User: The surface this nanobody covers is a patch made mostly of beta strands on an RNA-binding protein from Methanocella conradii.

Target sequence: MCELAVFINENGTSRRVARSIVRAEAGGGCTSLLGSGGTVIKIEGAIIVRLDVIENELMLEMLNKSKP

Starting nanobody: QVQLVESGGGLVQAGGSLRLSCAVSGRLSSNPAYGWFRQAPGKEREFVATIESRYNITLYADSVKGRFTISRDTAKNMVFLQMNSLKIEDTALYYCAVRLDDDDDADKDPKRFGYWGQGTQVTVSS

A model of the two together, with the target as the first chain:
Amino acid sequence: MCELAVFINENGTSRRVARSIVRAEAGGGCTSLLGSGGTVIKIEGAIIVRLDVIENELMLEMLNKSKP
Amino acid sequence: QVQLVESGGGLVQAGGSLRLSCAVSGRLSSNPAYGWFRQAPGKEREFVATIESRYNITLYADSVKGRFTISRDTAKNMVFLQMNSLKIEDTALYYCAVRLDDDDDADKDPKRFGYWGQGTQVTVSS
Repeated sequence: MCELAVFINENGTSRRVARSIVRAEAGGGCTSLLGSGGTVIKIEGAIIVRLDVIENELMLEMLNKSKP
Repeated sequence: QVQLVESGGGLVQAGGSLRLSCAVSGRLSSNPAYGWFRQAPGKEREFVATIESRYNITLYADSVKGRFTISRDTAKNMVFLQMNSLKIEDTALYYCAVRLDDDDDADKDPKRFGYWGQGTQVTVSS
């Protein structure tokens, strides 16, 4: 099974925010991630900026000023 | 050093709604995460929902997704759990908890949560 590690890139720094991800959907100003164990992860204000299938990595960025 | 006080529990008919509140006070880290957990009699404490403060990442247990929503009021240091379409199996003592480590990983493990409230009872009847 091809499982993704998910990172947020912010100000040149990448932070891992999820692992073992098998589905990612972006839309409506939100990114939703599905873990292989069924856990649903929601990140408001996140957009998908890169998918690397060689390294199984998904890179997100936060939209500015949507953070509470 | 951190205190959590839950409120909003009670008796509700199946299909109904409740909103739980958790007032958080004391010294917090820069990126706390908050969680709601529940424990039914004779069962182990289980994860319900978490939210972390840096990116507003939320996690939900499969059993509650689509029915429960975790949210925060950062100005008032409050965490909420909106519970809709309640079922009898949602009956439990609900705990609010906070994780103060600076790890950004989404995590539902109760061992990561160092401070806990006393719990508020939710009872769902038919």

How should I read the effects of changing the nanobody?

Expert: All structures and outcomes here come from a prediction model, so real binding may differ. Each variant is compared with the parent, the best design so far. Numbering is sequential along each chain, with no antibody scheme.

User: What does isoleucine in place of Ala106 do in the binder's CDR3?

Expert: It is predicted to be harmless, but is not kept. Neither the starting design nor this variant has a reliable pose, so there are no contacts to interpret.

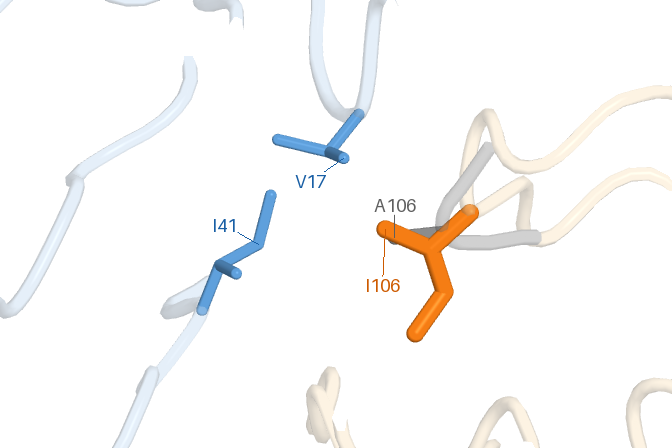
Isoleucine in place of Ala106 near target Val17 and Ile41, with the old side chain gray, the new one orange and target residues blue. The close-ups each come from a single predicted structure, whose polar contacts are dashed; the text goes by what most predictions agree on, which may be fewer bonds.

User: And methionine in place of Ala106?

Expert: Predicted affinity is about the same. This more flexible hydrophobic side chain also leaves the pose unsettled, and alanine stays.

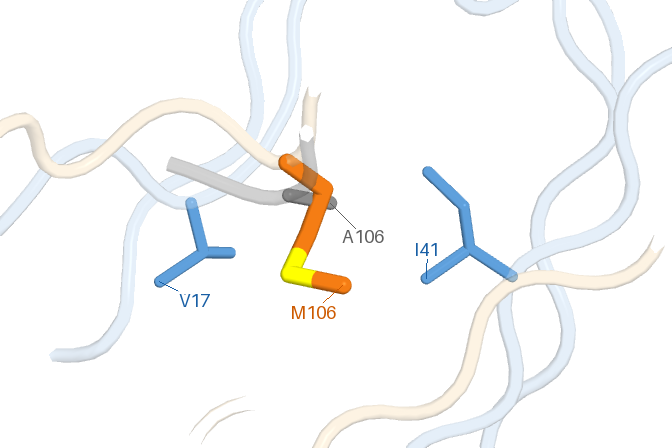
Methionine in place of Ala106, with target Val17 and Ile41.

User: What about serine in place of Asn56, in CDR2?

Expert: The variant is about as likely to bind, by the model. Shortening this polar side chain brings no dependable pose, and the parent stands.

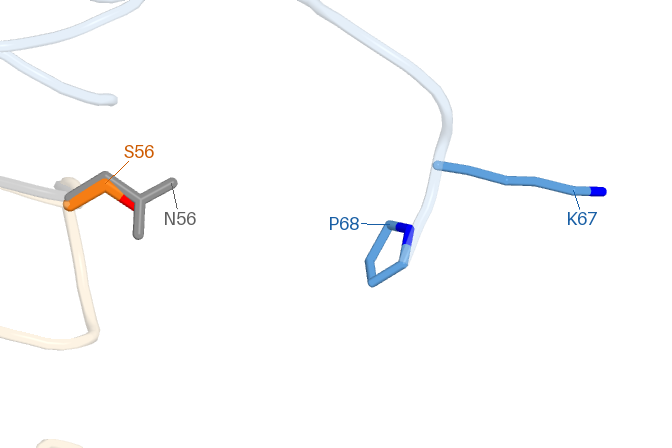
Serine in place of Asn56, with target Lys67 and Pro68.

User: Suppose CDR2 takes leucine in place of Arg54 and leucine in place of Ile57.

Expert: That is a poorer predicted binder, so both are dropped. One change removes a charge and the other reshapes a hydrophobic side chain, but their effects cannot be separated, and the pose remains uncertain.

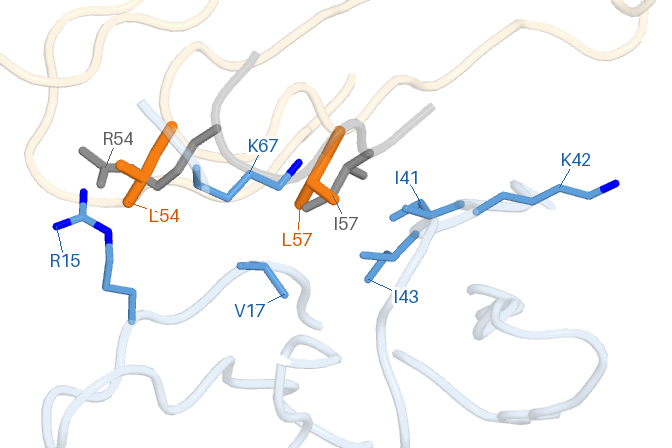
Leucine in place of both Arg54 and Ile57, with target Arg15, Val17 and Ile43.

User: How does glutamine in place of Arg54 fare alone?

Expert: It is predicted to be harmful, and arginine stays. Arginine's length or charge may matter, though no trustworthy contacts show how.

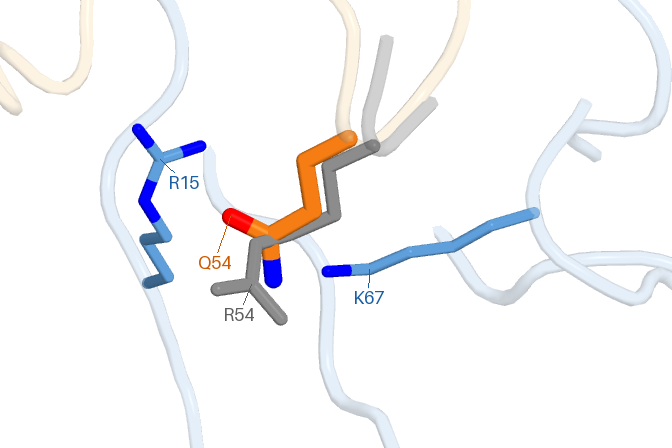
Glutamine in place of Arg54, with target Arg15 and Lys67.

User: Next door, what about aspartate in place of Tyr55?

Expert: Predicted affinity is lower, so it is set aside. A large aromatic ring gives way to a small acid, with the binder's placement unclear either way.

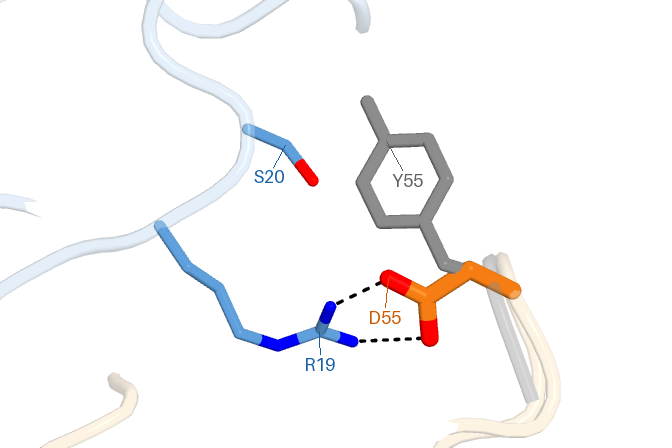
Aspartate in place of Tyr55, with target Arg19 and Ser20 and the old binder laid onto the new pose.

User: And leucine in place of Tyr55?

Expert: This variant is less likely to bind, by the model, and tyrosine stays. Hydrophobicity alone seems insufficient, although there is still no firm pose to consult.

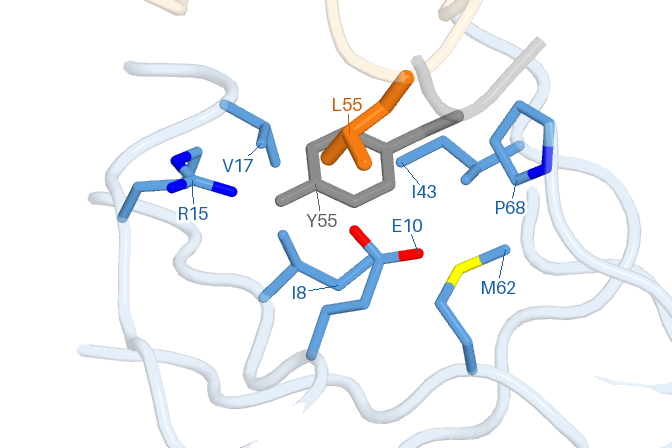
Leucine in place of Tyr55, with target Ile8, Val17 and Met62.

User: What happens with serine in place of Thr58, also in CDR2?

Expert: It is a better predicted binder and becomes the parent. A well-defined pose appears, with Ser58 forming a backbone-to-backbone hydrogen bond to target Lys42, as paired strands do. Losing threonine's methyl group may let the chain settle there, but that is an inference.

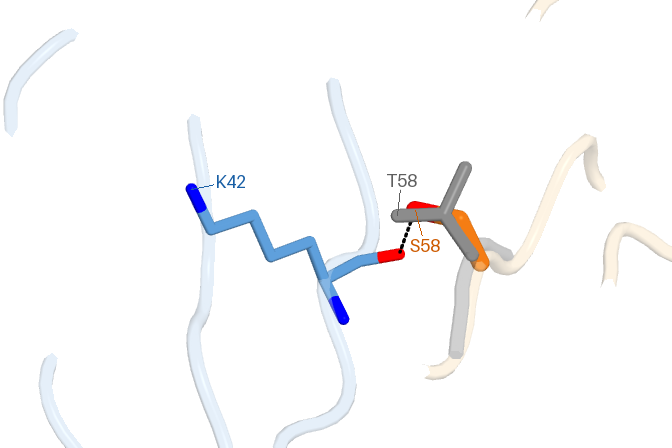
Serine in place of Thr58, with target Lys42.

User: On this parent, what does leucine in place of Tyr55 do?

Expert: It is predicted to be harmful and is discarded. Tyr55 rests against target Ile8, Arg15, Val17 and Met62 and hydrogen-bonds to target Glu10, whereas leucine leaves the pose uncertain. It probably cannot match the ring's broad surface, and it has no hydroxyl.

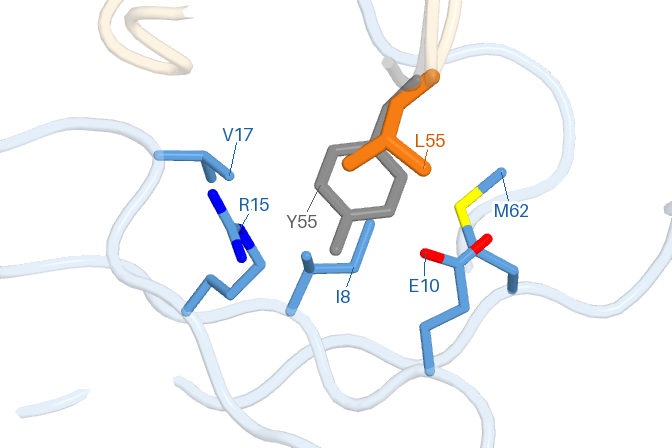
Leucine in place of Tyr55, with target Ile8, Glu10, Arg15, Val17 and Met62.

User: Back in CDR3, how about glutamate in place of Asp105?

Expert: Predicted affinity barely moves, so aspartate stays. Asp105 forms a salt bridge with target Arg19. The longer glutamate keeps it, adds one to target Arg16 and touches target Val17, yet those extra contacts bring no evident benefit.

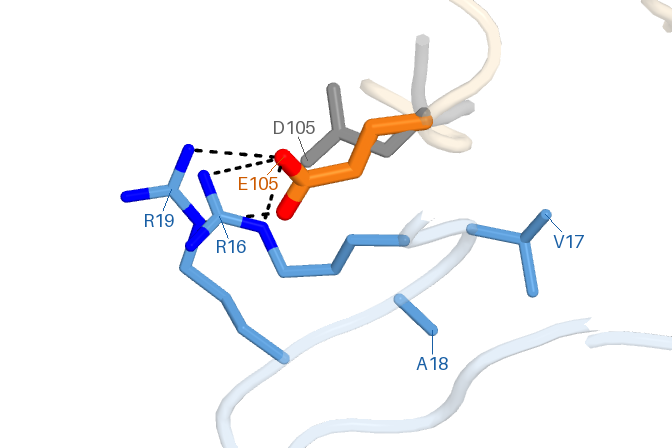
Glutamate in place of Asp105, with target Arg16, Val17 and Arg19.

User: What about glutamate in place of Ile57?

Expert: The variant is far less likely to bind, by the model, and is rejected. Ile57 nestles against target Val17 and Ile43, and with glutamate the reliable pose disappears. Burying a charge against these hydrophobic side chains would probably cost hydration with nothing in return.

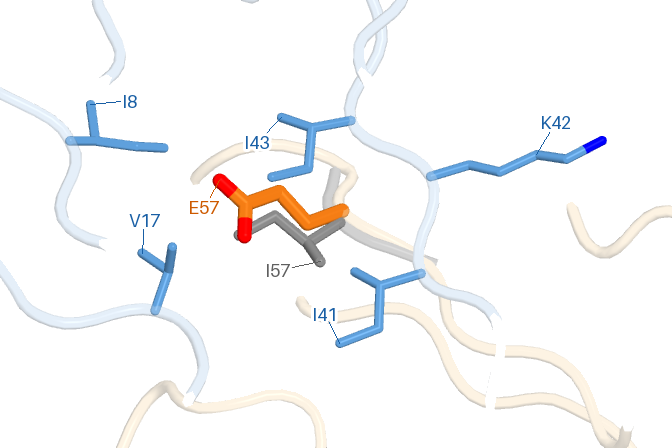
Glutamate in place of Ile57, laid onto the parent's pose, with target Val17, Ile41 and Ile43.

User: Take threonine in place of Leu59 in CDR2, together with aspartate in place of Lys108 in CDR3.

Expert: Predicted affinity is higher, and both carry forward. Leu59 touches target Thr39 and Ile41, while the smaller threonine keeps only Ile41. Binder position 108 hydrogen-bonds to target Thr39 with either charge, and binder Ala106 now reaches target Ile41. The loops may fit more closely, but neither change can be credited alone.

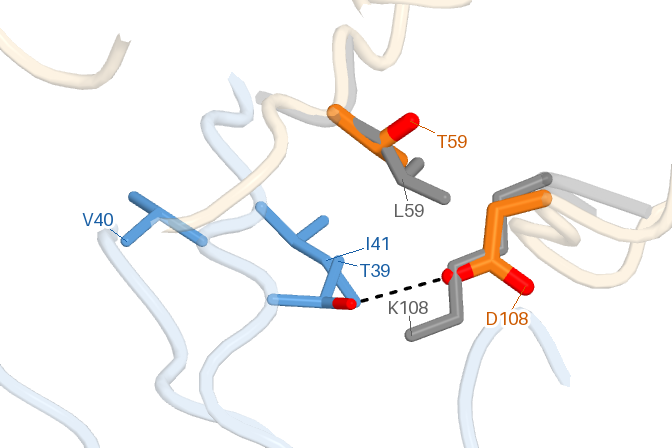
Threonine in place of Leu59 and aspartate in place of Lys108, with target Thr39 and Ile41.

User: How does arginine in place of Tyr55 do?

Expert: It is a much poorer predicted binder, so tyrosine stays. The ring lies against target Ile8, Glu10, Arg15, Val17 and Met62, while arginine gives no dependable pose. A flexible cation plausibly suits this partly hydrophobic spot badly, especially beside target Arg15.

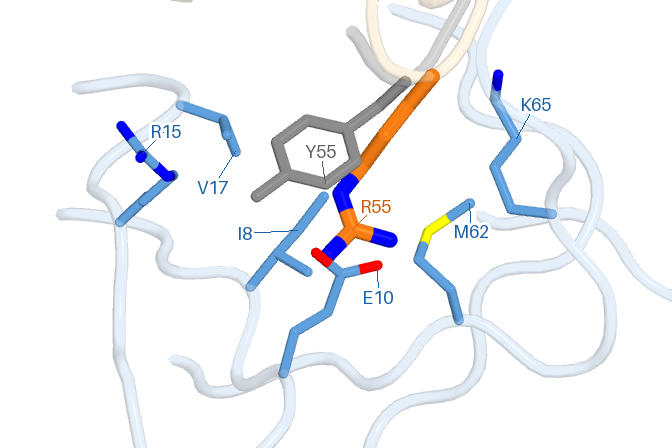
Arginine in place of Tyr55, laid onto the parent's pose, with target Ile8, Glu10, Arg15, Val17 and Met62.

User: What does glutamate in place of Asp105 do on the current parent?

Expert: It is predicted to be harmless, with no gain to keep. Here aspartate pairs with target Arg16, while glutamate pairs with both Arg16 and Arg19 and touches target Val17. Competition from water may make such salt bridges worth little.

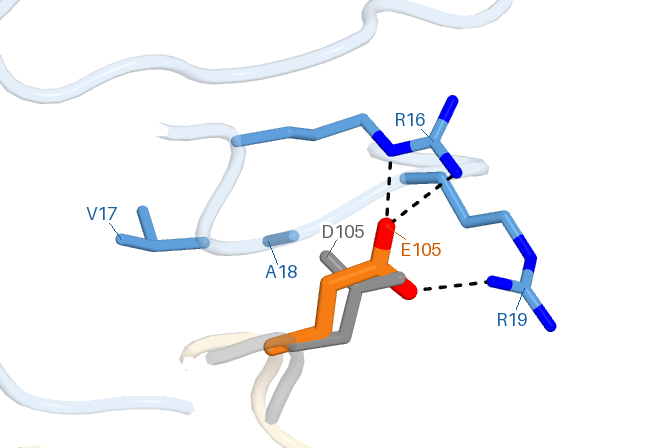
Glutamate in place of Asp105, with target Arg16, Val17 and Arg19.

User: And lysine in place of Ser58?

Expert: This variant is more likely to bind, by the model, and becomes the parent. Both residues make the same backbone hydrogen bond with target Lys42, so the contacts do not explain the gain.

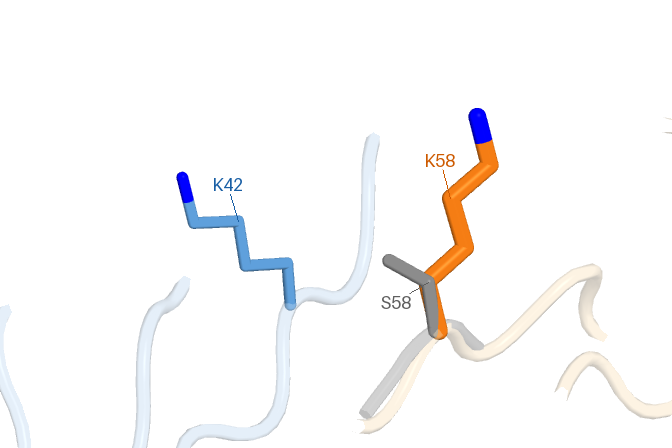
Lysine in place of Ser58, with target Lys42.

User: What about asparagine in place of Arg54 with methionine in place of Ile57?

Expert: The pair is predicted to be harmful and is dropped. Arg54 lies against target Arg15 despite their like charges, whereas asparagine hydrogen-bonds to target Lys67. Methionine keeps isoleucine's contacts with target Val17 and Ile43 and adds Ile41, but binder Tyr55 loses touch with target Arg15. Reduced packing around that arginine may be the cost, though either change could be responsible.

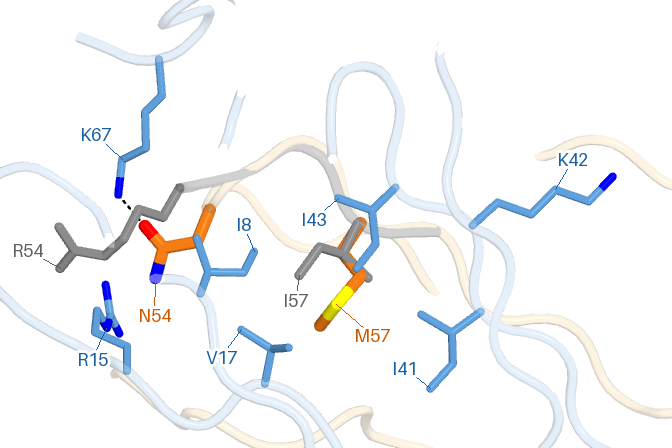
Asparagine in place of Arg54 and methionine in place of Ile57, with target Arg15, Val17, Ile43 and Lys67.

User: In CDR3, what does proline in place of Asp104 do?

Expert: It is predicted to be helpful and is carried forward. Aspartate's salt bridge with target Arg15 gives way to proline packing against target Arg15 and Val17, and binder Tyr55 gains a hydrogen bond to that arginine. The compact ring probably suits this surface, and may also stiffen the loop.

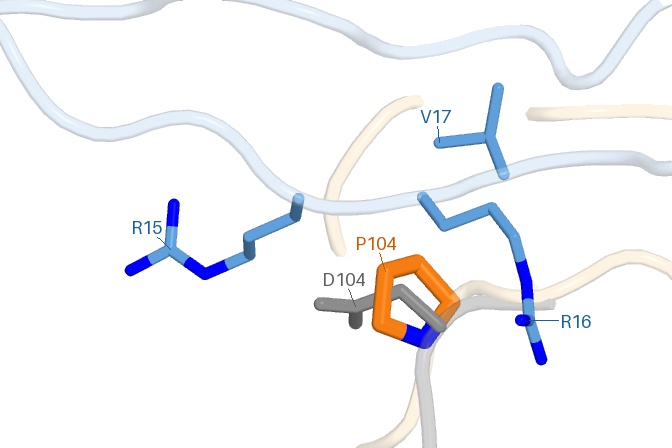
Proline in place of Asp104, with target Arg15 and Val17.

User: How about tyrosine in place of Asp105?

Expert: It is an equally good predicted binder, or nearly so, and the parent stands. Salt bridges with target Arg16 and Arg19 are traded for packing along target Arg16, Val17, Ala18 and Arg19, plus a hydrogen bond to Arg19. Binder Tyr55 also gains one to target Glu10. A negative charge seems optional at this position.

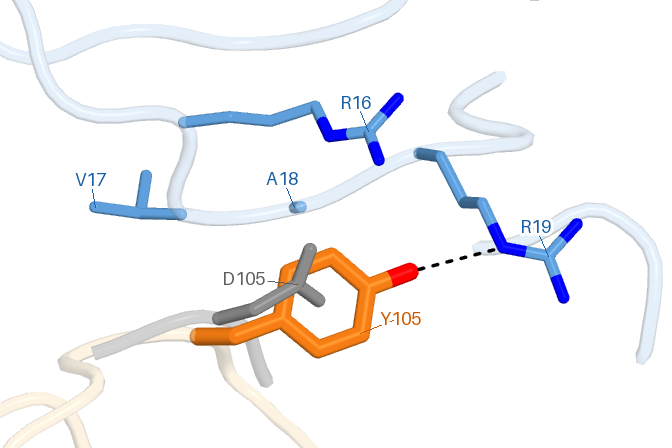
Tyrosine in place of Asp105, with target Arg16, Val17, Ala18 and Arg19.

User: And tyrosine in place of Pro104?

Expert: Predicted affinity is lower, so proline stays. Tyrosine still touches target Arg15 but loses Val17, and a new hydrogen bond from binder Tyr55 to target Glu10 does not compensate. Proline's fit against the valine, or its rigidity, probably matters more than ring size.

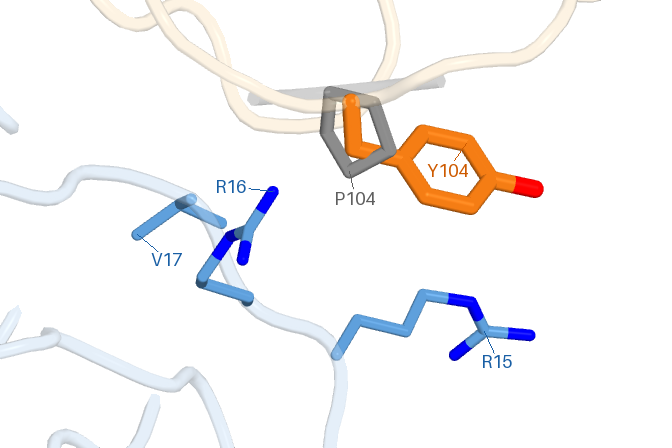
Tyrosine in place of Pro104, with target Arg15 and Val17.

User: Which design comes out best overall?

Expert: The one with lysine in place of Thr58, threonine in place of Leu59, proline in place of Asp104 and aspartate in place of Lys108. It is a far better predicted binder than the start, with a confidently modelled interface.

Its sequence: QVQLVESGGGLVQAGGSLRLSCAVSGRLSSNPAYGWFRQAPGKEREFVATIESRYNIKTYADSVKGRFTISRDTAKNMVFLQMNSLKIEDTALYYCAVRLDDDPDADDDPKRFGYWGQGTQVTVSS

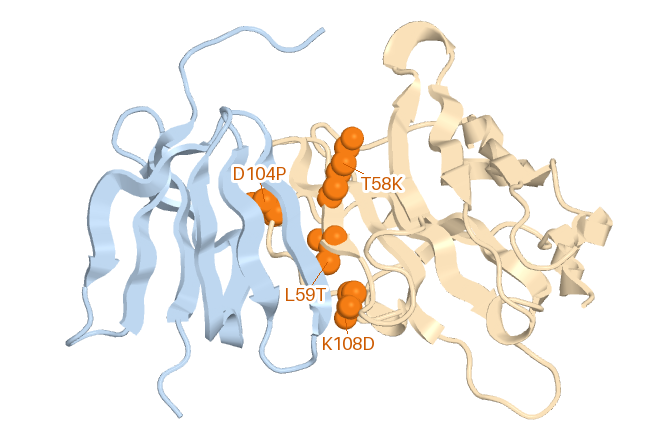
The whole final complex, with the target pale blue, the binder pale orange and side chains that differ from the start as orange spheres.

User: So what does this target want from a binder?

Expert: The predictions favor covering its hydrophobic strand surface while pairing with its backbone. Binder Lys58, Tyr60 and Ala106 make backbone hydrogen bonds to target Lys42, Val40 and Val17, respectively. At binder position 58, lysine does best, then serine, then threonine.

For packing, they favor aromatic tyrosine at binder position 55, over target Ile8, Arg15, Val17 and Met62, and hydrophobic isoleucine at 57, against target Val17 and Ile43. Compact proline at 104 covers target Arg15 and Val17, and binder Arg54 is worth keeping beside target Arg15 despite the like charge. Binder Thr59, on target Ile41, and Asp108 are supported only as a pair. Binder position 105, facing target Arg16 and Arg19, accepts either acid or tyrosine.

The predictions argue against a charged residue or leucine at binder position 55, glutamate at 57, glutamine at 54 and tyrosine in place of Pro104. They also give no reason to expect that extra salt bridges alone will improve binding.